Client: My target is a MarR family DNA-binding transcriptional regulator from Actinomycetes, and I have a 69-residue minibinder for it.

Target: MAPNVSTTENGMHAAVDQLSIDLIVASSKLVRASARLSETQVPPAVWRALAILDEYGEMRVGDFAVRDRCSQPTATAMFKRLEGHGLVERVTDPEDRRAVRIRLSEKGVRRLGELRDGVANALRDRMESLDGRERQSLRDGVAVVERLLSDVDE

Starting binder: HSERREWIEEAFREFKERAEAAEKELNRLYEEAKDEGDEEAMDILEEQALALYEAMEEVTEAYLDIIFP

A model of the two together, with the target as the first chain:
Amino acid sequence: MAPNVSTTENGMHAAVDQLSIDLIVASSKLVRASARLSETQVPPAVWRALAILDEYGEMRVGDFAVRDRCSQPTATAMFKRLEGHGLVERVTDPEDRRAVRIRLSEKGVRRLGELRDGVANALRDRMESLDGRERQSLRDGVAVVERLLSDVDE
Amino acid sequence: HSERREWIEEAFREFKERAEAAEKELNRLYEEAKDEGDEEAMDILEEQALALYEAMEEVTEAYLDIIFP
Repeated sequence: MAPNVSTTENGMHAAVDQLSIDLIVASSKLVRASARLSETQVPPAVWRALAILDEYGEMRVGDFAVRDRCSQPTATAMFKRLEGHGLVERVTDPEDRRAVRIRLSEKGVRRLGELRDGVANALRDRMESLDGRERQSLRDGVAVVERLLSDVDE
Repeated sequence: HSERREWIEEAFREFKERAEAAEKELNRLYEEAKDEGDEEAMDILEEQALALYEAMEEVTEAYLDIIFP
């Protein structure tokens, strides 16, 4: 039967807070374990920069700084590093020729794909050891996290 | 365990406070260099900012791994 509103609300706050903590901890562990299990060693900041550019396309350095929650000089230094490795390239902003936009190069796209393939390969046996219910729970959880965070970058 | 956790949490808090202060100072200096057109200073500050950002990320990961085993 439905509990009274006050009791349900208090219990819901406690359960929600614990779930939020558990999700953050598990996510951090998953990222670290994936990096260890894959044979490719890429700094988390580099991985994240490539992923942001892949998801959102070309952007100005300032837009990247906002999305990655880093400072302008940090973002600039990151792109100089990635450009030096041939992973990103500069393009002229069609709306302001003095502004520079950056995007993944062809090599950057391939490198990101290789990194993702490495993680998938490293996790394959573990993922296959799950039963169908467990895998479905993970798929549902991923979808929920994506929905939960859909408006954070606005 | 309880005492160790408190020590680790305090050390992390102190690190974050100092790192955030350094980040603010780097940003201030960077804007000054930019206003003056000092490209050499800008390049140095950019490298320092990225290094600090990466160090903060590593320390944060280590902290989370310890606190939430």

What is the site like?

Consultant: It is mostly helical. The target's Pro73, Thr74, Ala77 and Met78 offer a packing surface, and its Lys29, Arg32, Arg48, Lys80 and Arg81 supply positive charge. Every structure and binding outcome here is computed, and none is measured.

Client: The first trial is Ala49→Arg + Phe68→Tyr. Binder Ala49 rests on target Pro73 and Thr74, with a backbone hydrogen bond to the latter, and binder Phe68 lies against target Val25. Is this a gain-of-binding variant?

Consultant: No, it is predicted to lose binding heavily, so the start remains our working design. No reliable bound arrangement emerges. Arginine may be too large for alanine's place, though the substitutions aren't separated.

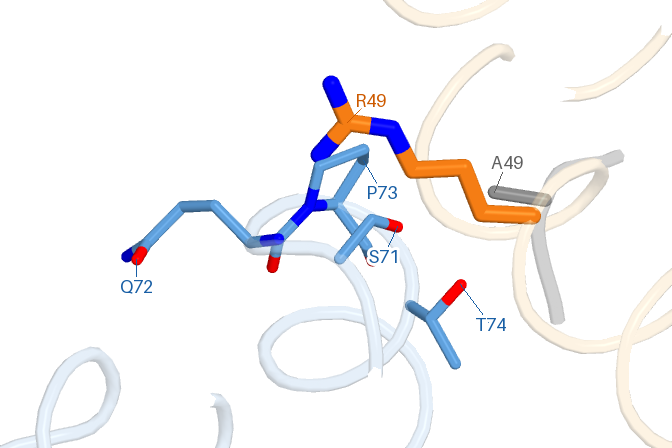
Ala49→Arg is laid onto the earlier pose near target Pro73 and Thr74, with the old side chain gray, the new one orange and target residues blue. In every panel, a dashed line is a polar contact in that particular model; the text counts only contacts that most of the models share.

Client: Next is Ala49→Pro + Leu50→Val + Asp65→Asn. Ala49's neighbour Leu50 touches target Ala77, Met78 and Arg81, and Asp65 forms a salt bridge with target Arg32. Does this variant hold on as well?

Consultant: No, it is expected to hold on far less well, and its position becomes uncertain. Proline may distort the binder's second helix, while asparagine gives up a useful-looking charge.

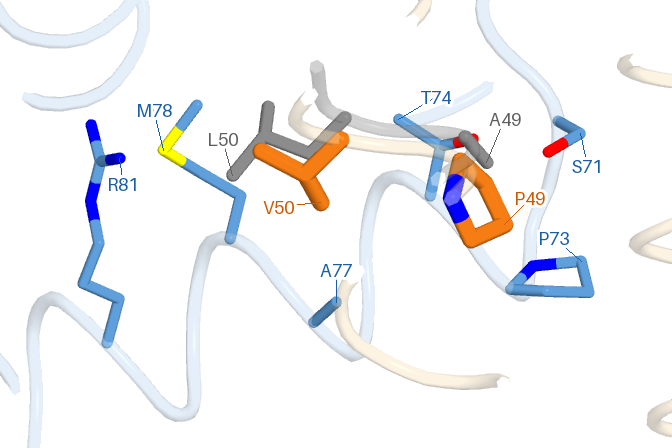
Leu50→Val + Ala49→Pro are shown with target Pro73, Thr74, Ala77 and Met78.

Client: Should Ala49→Gly + Leu50→Val + Glu57→Asp go into affinity maturation? It changes the same packing pair, plus Glu57, which pairs with target Arg48.

Consultant: No; it seems to undermine predicted binding severely. There is no dependable pose to inspect, but glycine and valine could both weaken the helix and leave the surface underfilled.

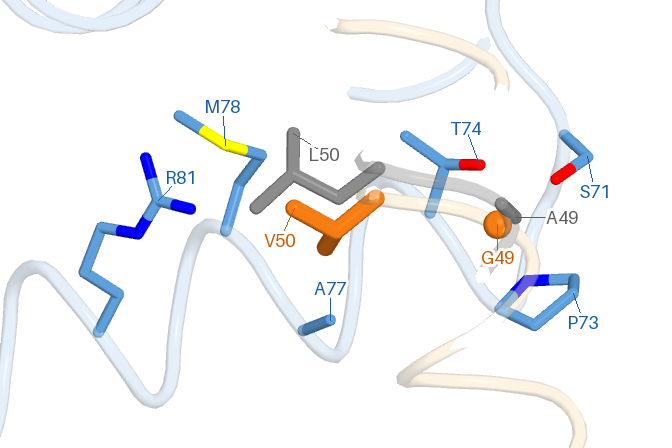
Leu50→Val + Ala49→Gly appear beside target Pro73, Thr74, Ala77 and Met78.

Client: How's binding affected by Asn27→Ala + Tyr30→Trp + Glu57→Asp? In the first helix, Asn27 grazes target Ser71 and Pro73, and Tyr30 leans on that proline. Glu57 has its bridge to target Arg48.

Consultant: Positively, in the predictions, and this becomes the working design. Ala27 settles against target Pro73, Trp30 covers target Gln72 and Pro73, and Asp57 keeps the bridge. Better nonpolar enclosure of the proline ring is a plausible reason, though the credit belongs to the set.

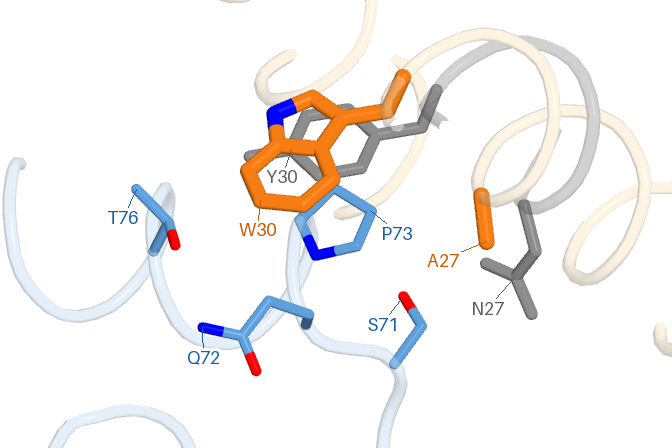
Tyr30→Trp + Asn27→Ala are shown with target Ser71, Gln72 and Pro73.

Client: Take Tyr53→Leu + Glu54→Met + Phe68→His. Tyr53 touches target Ala45, Cys70 and Thr74 and hydrogen-bonds to target Arg48 and Asp68. Glu54 pairs with target Arg81, and Phe68 meets target Val25. Which is predicted to bind more tightly, this or the working design?

Consultant: Neither; they look about equivalent as modelled, so the working design stays. Leu53 retains only target Thr74, Met54 lies against target Pro43, Ala45 and Arg81, and His68 keeps target Val25. Binder Ala49 loses its backbone hydrogen bond. New packing may offset the lost polar contacts, or those may contribute little.

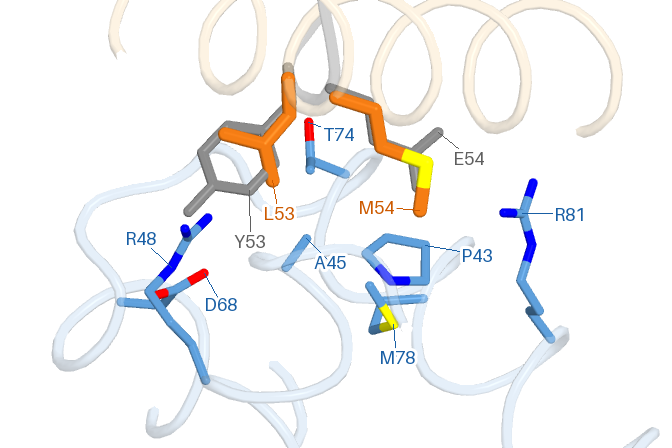
Tyr53→Leu + Glu54→Met appear with target Ala45, Arg48, Asp68, Thr74 and Arg81.

Client: Ala49→Met + Leu50→Gln + Phe68→Glu alters residues resting on target Pro73, Met78 and Val25, respectively. Should it count as a gain of binding?

Consultant: No, the computed loss is large. Met49 loses target Thr74, Gln50 loses target Arg81, and Glu68 trades its packing for a backbone hydrogen bond to target Arg32. Binder Ala27 also leaves target Pro73, suggesting that extra bulk at 49 pushes the surfaces apart.

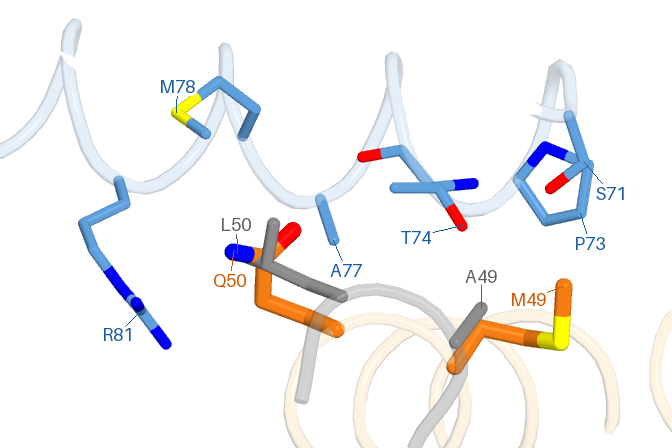
Leu50→Gln + Ala49→Met are shown with target Pro73, Thr74, Met78 and Arg81.

Client: What about Leu50→Phe + Phe68→Lys + Pro69→Val? Leu50 sits on the patch around target Met78, Phe68 on target Val25, and Pro69 makes a backbone hydrogen bond to target Lys29. Is the hold as good as before?

Consultant: No, the predicted hold is weaker. Phe50 keeps the same partners, Lys68 adds a salt bridge to target Asp22, and Val69 has no lasting contact. Binder Glu47 replaces Glu54 at target Arg81, and binder Leu64 meets target Ser28. These mixed changes don't identify a cause.

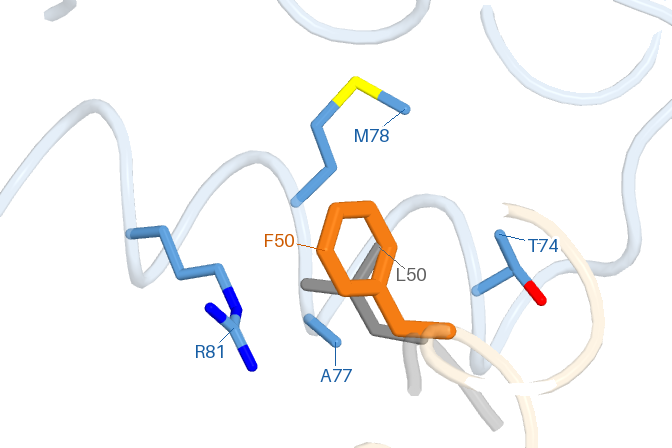
Leu50→Phe appears beside target Ala77, Met78 and Arg81.

Client: Does Trp30→Gln + Phe68→Glu belong in affinity maturation? Trp30 covers target Gln72 and Pro73, while Phe68 touches target Val25.

Consultant: No; modelled binding falls sharply, with no trustworthy placement of the binder. Removing the broad ring from the proline is a likely cost, but Glu68 may share the blame.

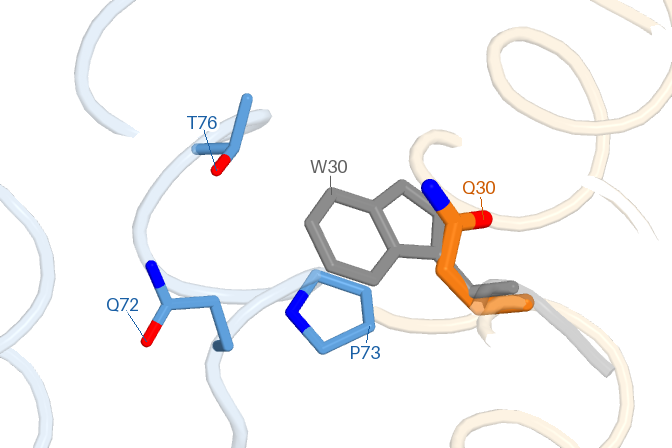
Trp30→Gln is shown with target Gln72, Pro73 and Thr76.

Client: Ala27 contacts target Pro73, and Pro69 bonds to target Lys29. How does Ala27→Phe + Pro69→Tyr affect binding?

Consultant: Negatively, by prediction. Phe27 still touches the proline, but Tyr69 only brushes the lysine. Losing the terminal hydrogen bond could matter, as could added bulk at 27.

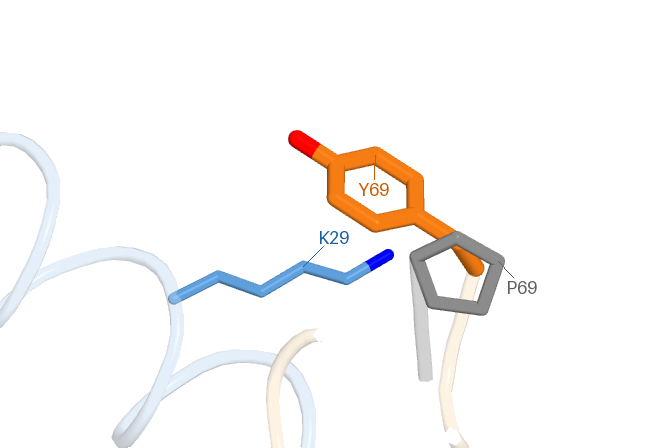
Pro69→Tyr appears beside target Lys29.

Client: Compare Ala49→Thr + Tyr53→Lys + Leu64→Ser with the working design. Ala49 sits on target Pro73 and Thr74, Tyr53 bonds to target Arg48 and Asp68, and Leu64 skims target Ser28 and Arg32. Which is expected to bind more tightly?

Consultant: The working design, by a wide computed margin. Thr49 hydrogen-bonds to target Thr74, but binder Ala27 loses target Pro73, and Ser64 hardly reaches target Arg32. Lys53 puts positive charge near target Arg48, so repulsion and crowding probably outweigh threonine's bonds.

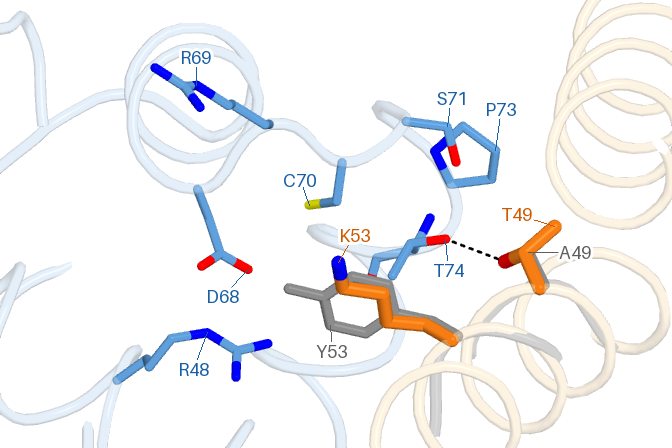
Tyr53→Lys + Ala49→Thr are shown with target Arg48, Asp68, Pro73 and Thr74.

Client: In Phe12→Tyr + Glu58→Asp + Phe68→Asp, only Phe68 starts with a steady contact, on target Val25. Is this a gain-of-binding variant?

Consultant: Yes, it gains predicted binding and becomes the working design. Binder Asp68 lies against target Val25 and Lys29, while binder Asp65 gives up packing on target Arg32 and gains a salt bridge to target Arg36. An acid plausibly suits this basic region. Tyr12 and Asp58 make no steady contact, but could help indirectly.

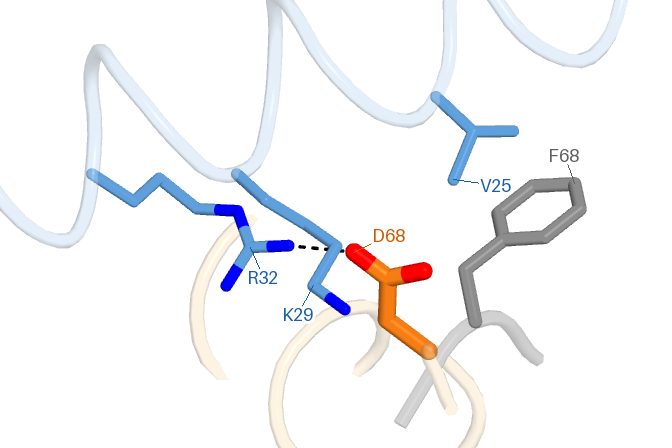
Phe68→Asp appears with target Val25, Lys29 and Arg32.

Client: With Glu23→Gln + Glu61→Ile, does the binder hold on as well? Glu23 has no regular partner, and Glu61 rests against target Arg32.

Consultant: Yes, and it is expected to hold even better, so this is the new working design. Gln23 just grazes target Ser71 and Thr74, as Ile61 does target Arg32 and Pro44. Such faint contacts don't explain the gain.

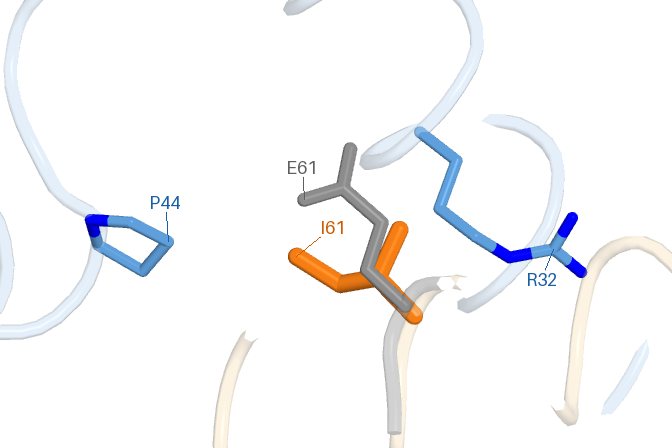
Glu61→Ile is shown with target Arg32 and Pro44.

Client: Should Tyr53→Asn + Glu54→Val + Leu64→Arg go into affinity maturation? Tyr53 bonds to target Arg48 and Asp68, Glu54 pairs with target Arg81, and Leu64 now rests on target Arg32.

Consultant: No; it seems to weaken modelled binding. Asn53 keeps only target Thr74 and Val54 disengages, although Arg64 adds a backbone hydrogen bond to target Arg32. Small, polar asparagine may fill tyrosine's space poorly.

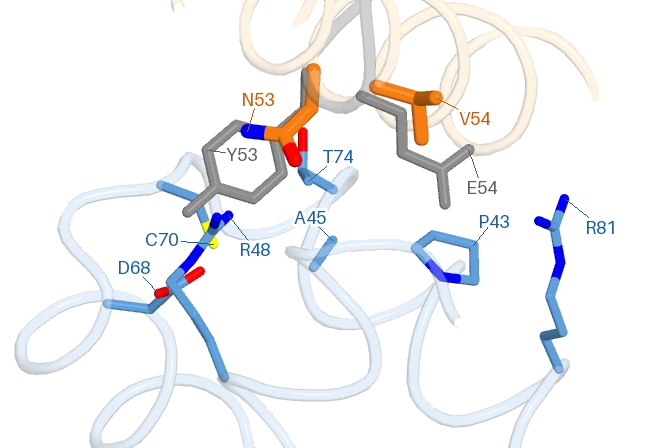
Tyr53→Asn + Glu54→Val appear with target Arg48, Asp68, Thr74 and Arg81.

Client: Tyr53→Leu + Glu54→Gln replaces those same partners of target Arg48, Asp68 and Arg81. How's binding affected?

Consultant: It isn't, really, in the predictions, and the working design stays. Leu53 touches only target Thr74, Gln54 makes glancing contacts, and binder Glu47 picks up target Arg81. Leucine's second neutral showing suggests that hydrophobic bulk at 53 matters more than hydrogen bonding.

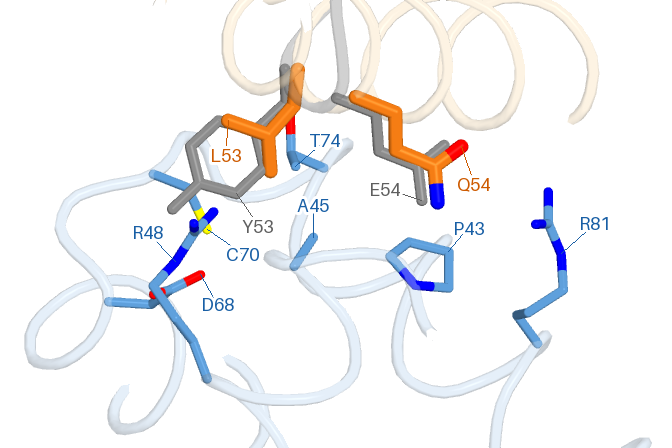
Tyr53→Leu + Glu54→Gln are shown with target Arg48, Asp68, Thr74 and Arg81.

Client: Which has the tighter computed binding, Trp30→Tyr + Asp57→Gln or the working design? Trp30 covers target Gln72 and Pro73, while Asp57 touches target Pro44 and pairs with target Arg48.

Consultant: The working design does. Tyr30 loses target Gln72, and Gln57 exchanges its old contacts for packing on target Ala45 and a hydrogen bond to that residue's backbone. Both the smaller ring and the missing charge could contribute.

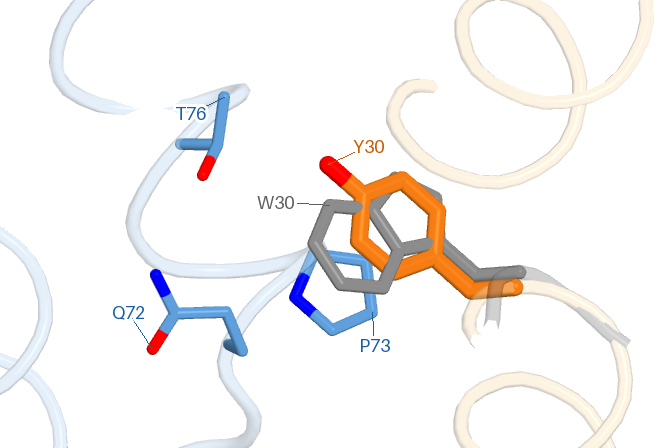
Trp30→Tyr appears beside target Gln72, Pro73 and Thr76.

Client: Would Ala49→Gln + Tyr53→His + Glu54→Thr count as a gain? Ala49 and Tyr53 both touch target Thr74, among their other partners, and Glu54 bridges to target Arg81.

Consultant: No, computed binding drops steeply. Gln49 hydrogen-bonds to target Ser71 and His53 to target Arg48, but Thr54 has no stable partner. Binder Ala27, Trp30 and Glu46 lose target Pro73, Gln72 and Ala77, respectively. A larger residue at 49 again seems to disturb the surrounding fit.

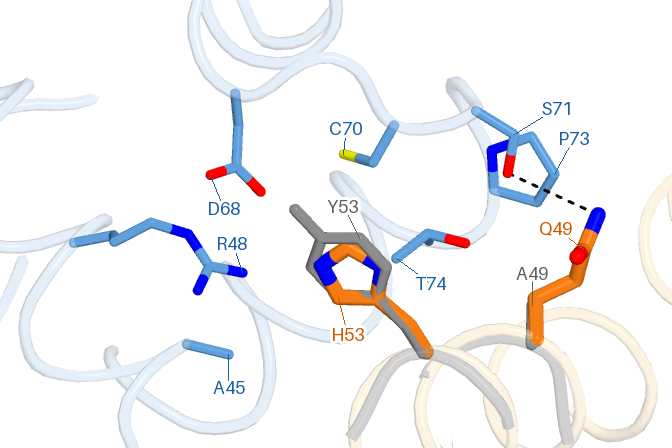
Tyr53→His + Ala49→Gln are shown with target Arg48, Ser71, Pro73 and Thr74.

Client: Consider Glu46→Phe + Ala49→Leu + Asp65→Tyr. Glu46 lies on target Pro73, Thr76 and Ala77 and pairs with target Lys80. Ala49 meets target Pro73 and Thr74, and Asp65 bridges to target Arg32 and Arg36. Does it hold on as well?

Consultant: No, its expected hold is far weaker, and no credible complex emerges. It probably combines crowding around the proline with lost charge pairing.

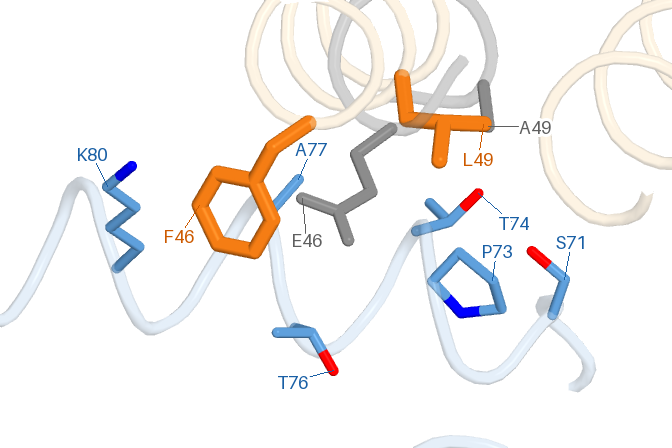
Glu46→Phe + Ala49→Leu appear with target Pro73, Thr74, Ala77 and Lys80.

Client: Which design comes out best overall?

Consultant: The one carrying Asn27→Ala + Tyr30→Trp + Glu57→Asp, then Phe12→Tyr + Glu58→Asp + Phe68→Asp, then Glu23→Gln + Glu61→Ile. It is predicted to bind far better than the start, with a confidently modelled interface.

Final binder: HSERREWIEEAYREFKERAEAAQKELARLWEEAKDEGDEEAMDILEEQALALYEAMDDVTIAYLDIIDP

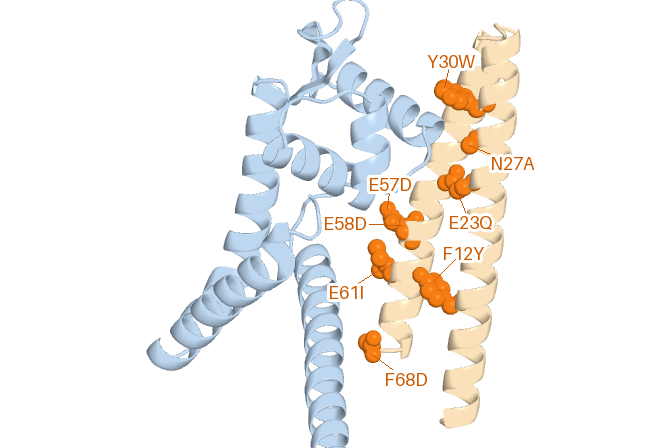
The whole final complex shows the target in pale blue and the binder in pale orange, with side chains that differ from the start as orange spheres.

Client: So what does this target want from a binder?

Consultant: The predictions favor a close fit around target Pro73 and Thr74, with small alanines at binder positions 27 and 49 and a broad tryptophan at 30. They favor leucine at 50 against target Ala77 and Met78, and tyrosine or leucine at 53.

Around that core, they favor acids facing the target's bases: binder Asp43 and Glu46 at target Lys80, Asp57 at target Arg48, and Asp65 at target Arg32 and Arg36. Binder Asp68 also fits, ending up against target Val25 with a backbone hydrogen bond to target Arg32. Binder Glu54 looks replaceable.

Above all, they argue against replacing binder Ala49, since every variant that does so fares far worse. They also discourage lysine or smaller polar residues at 53, shrinking Trp30, and replacing Leu50 or Pro69. Since substitutions always come in groups, each of these preferences is an inference.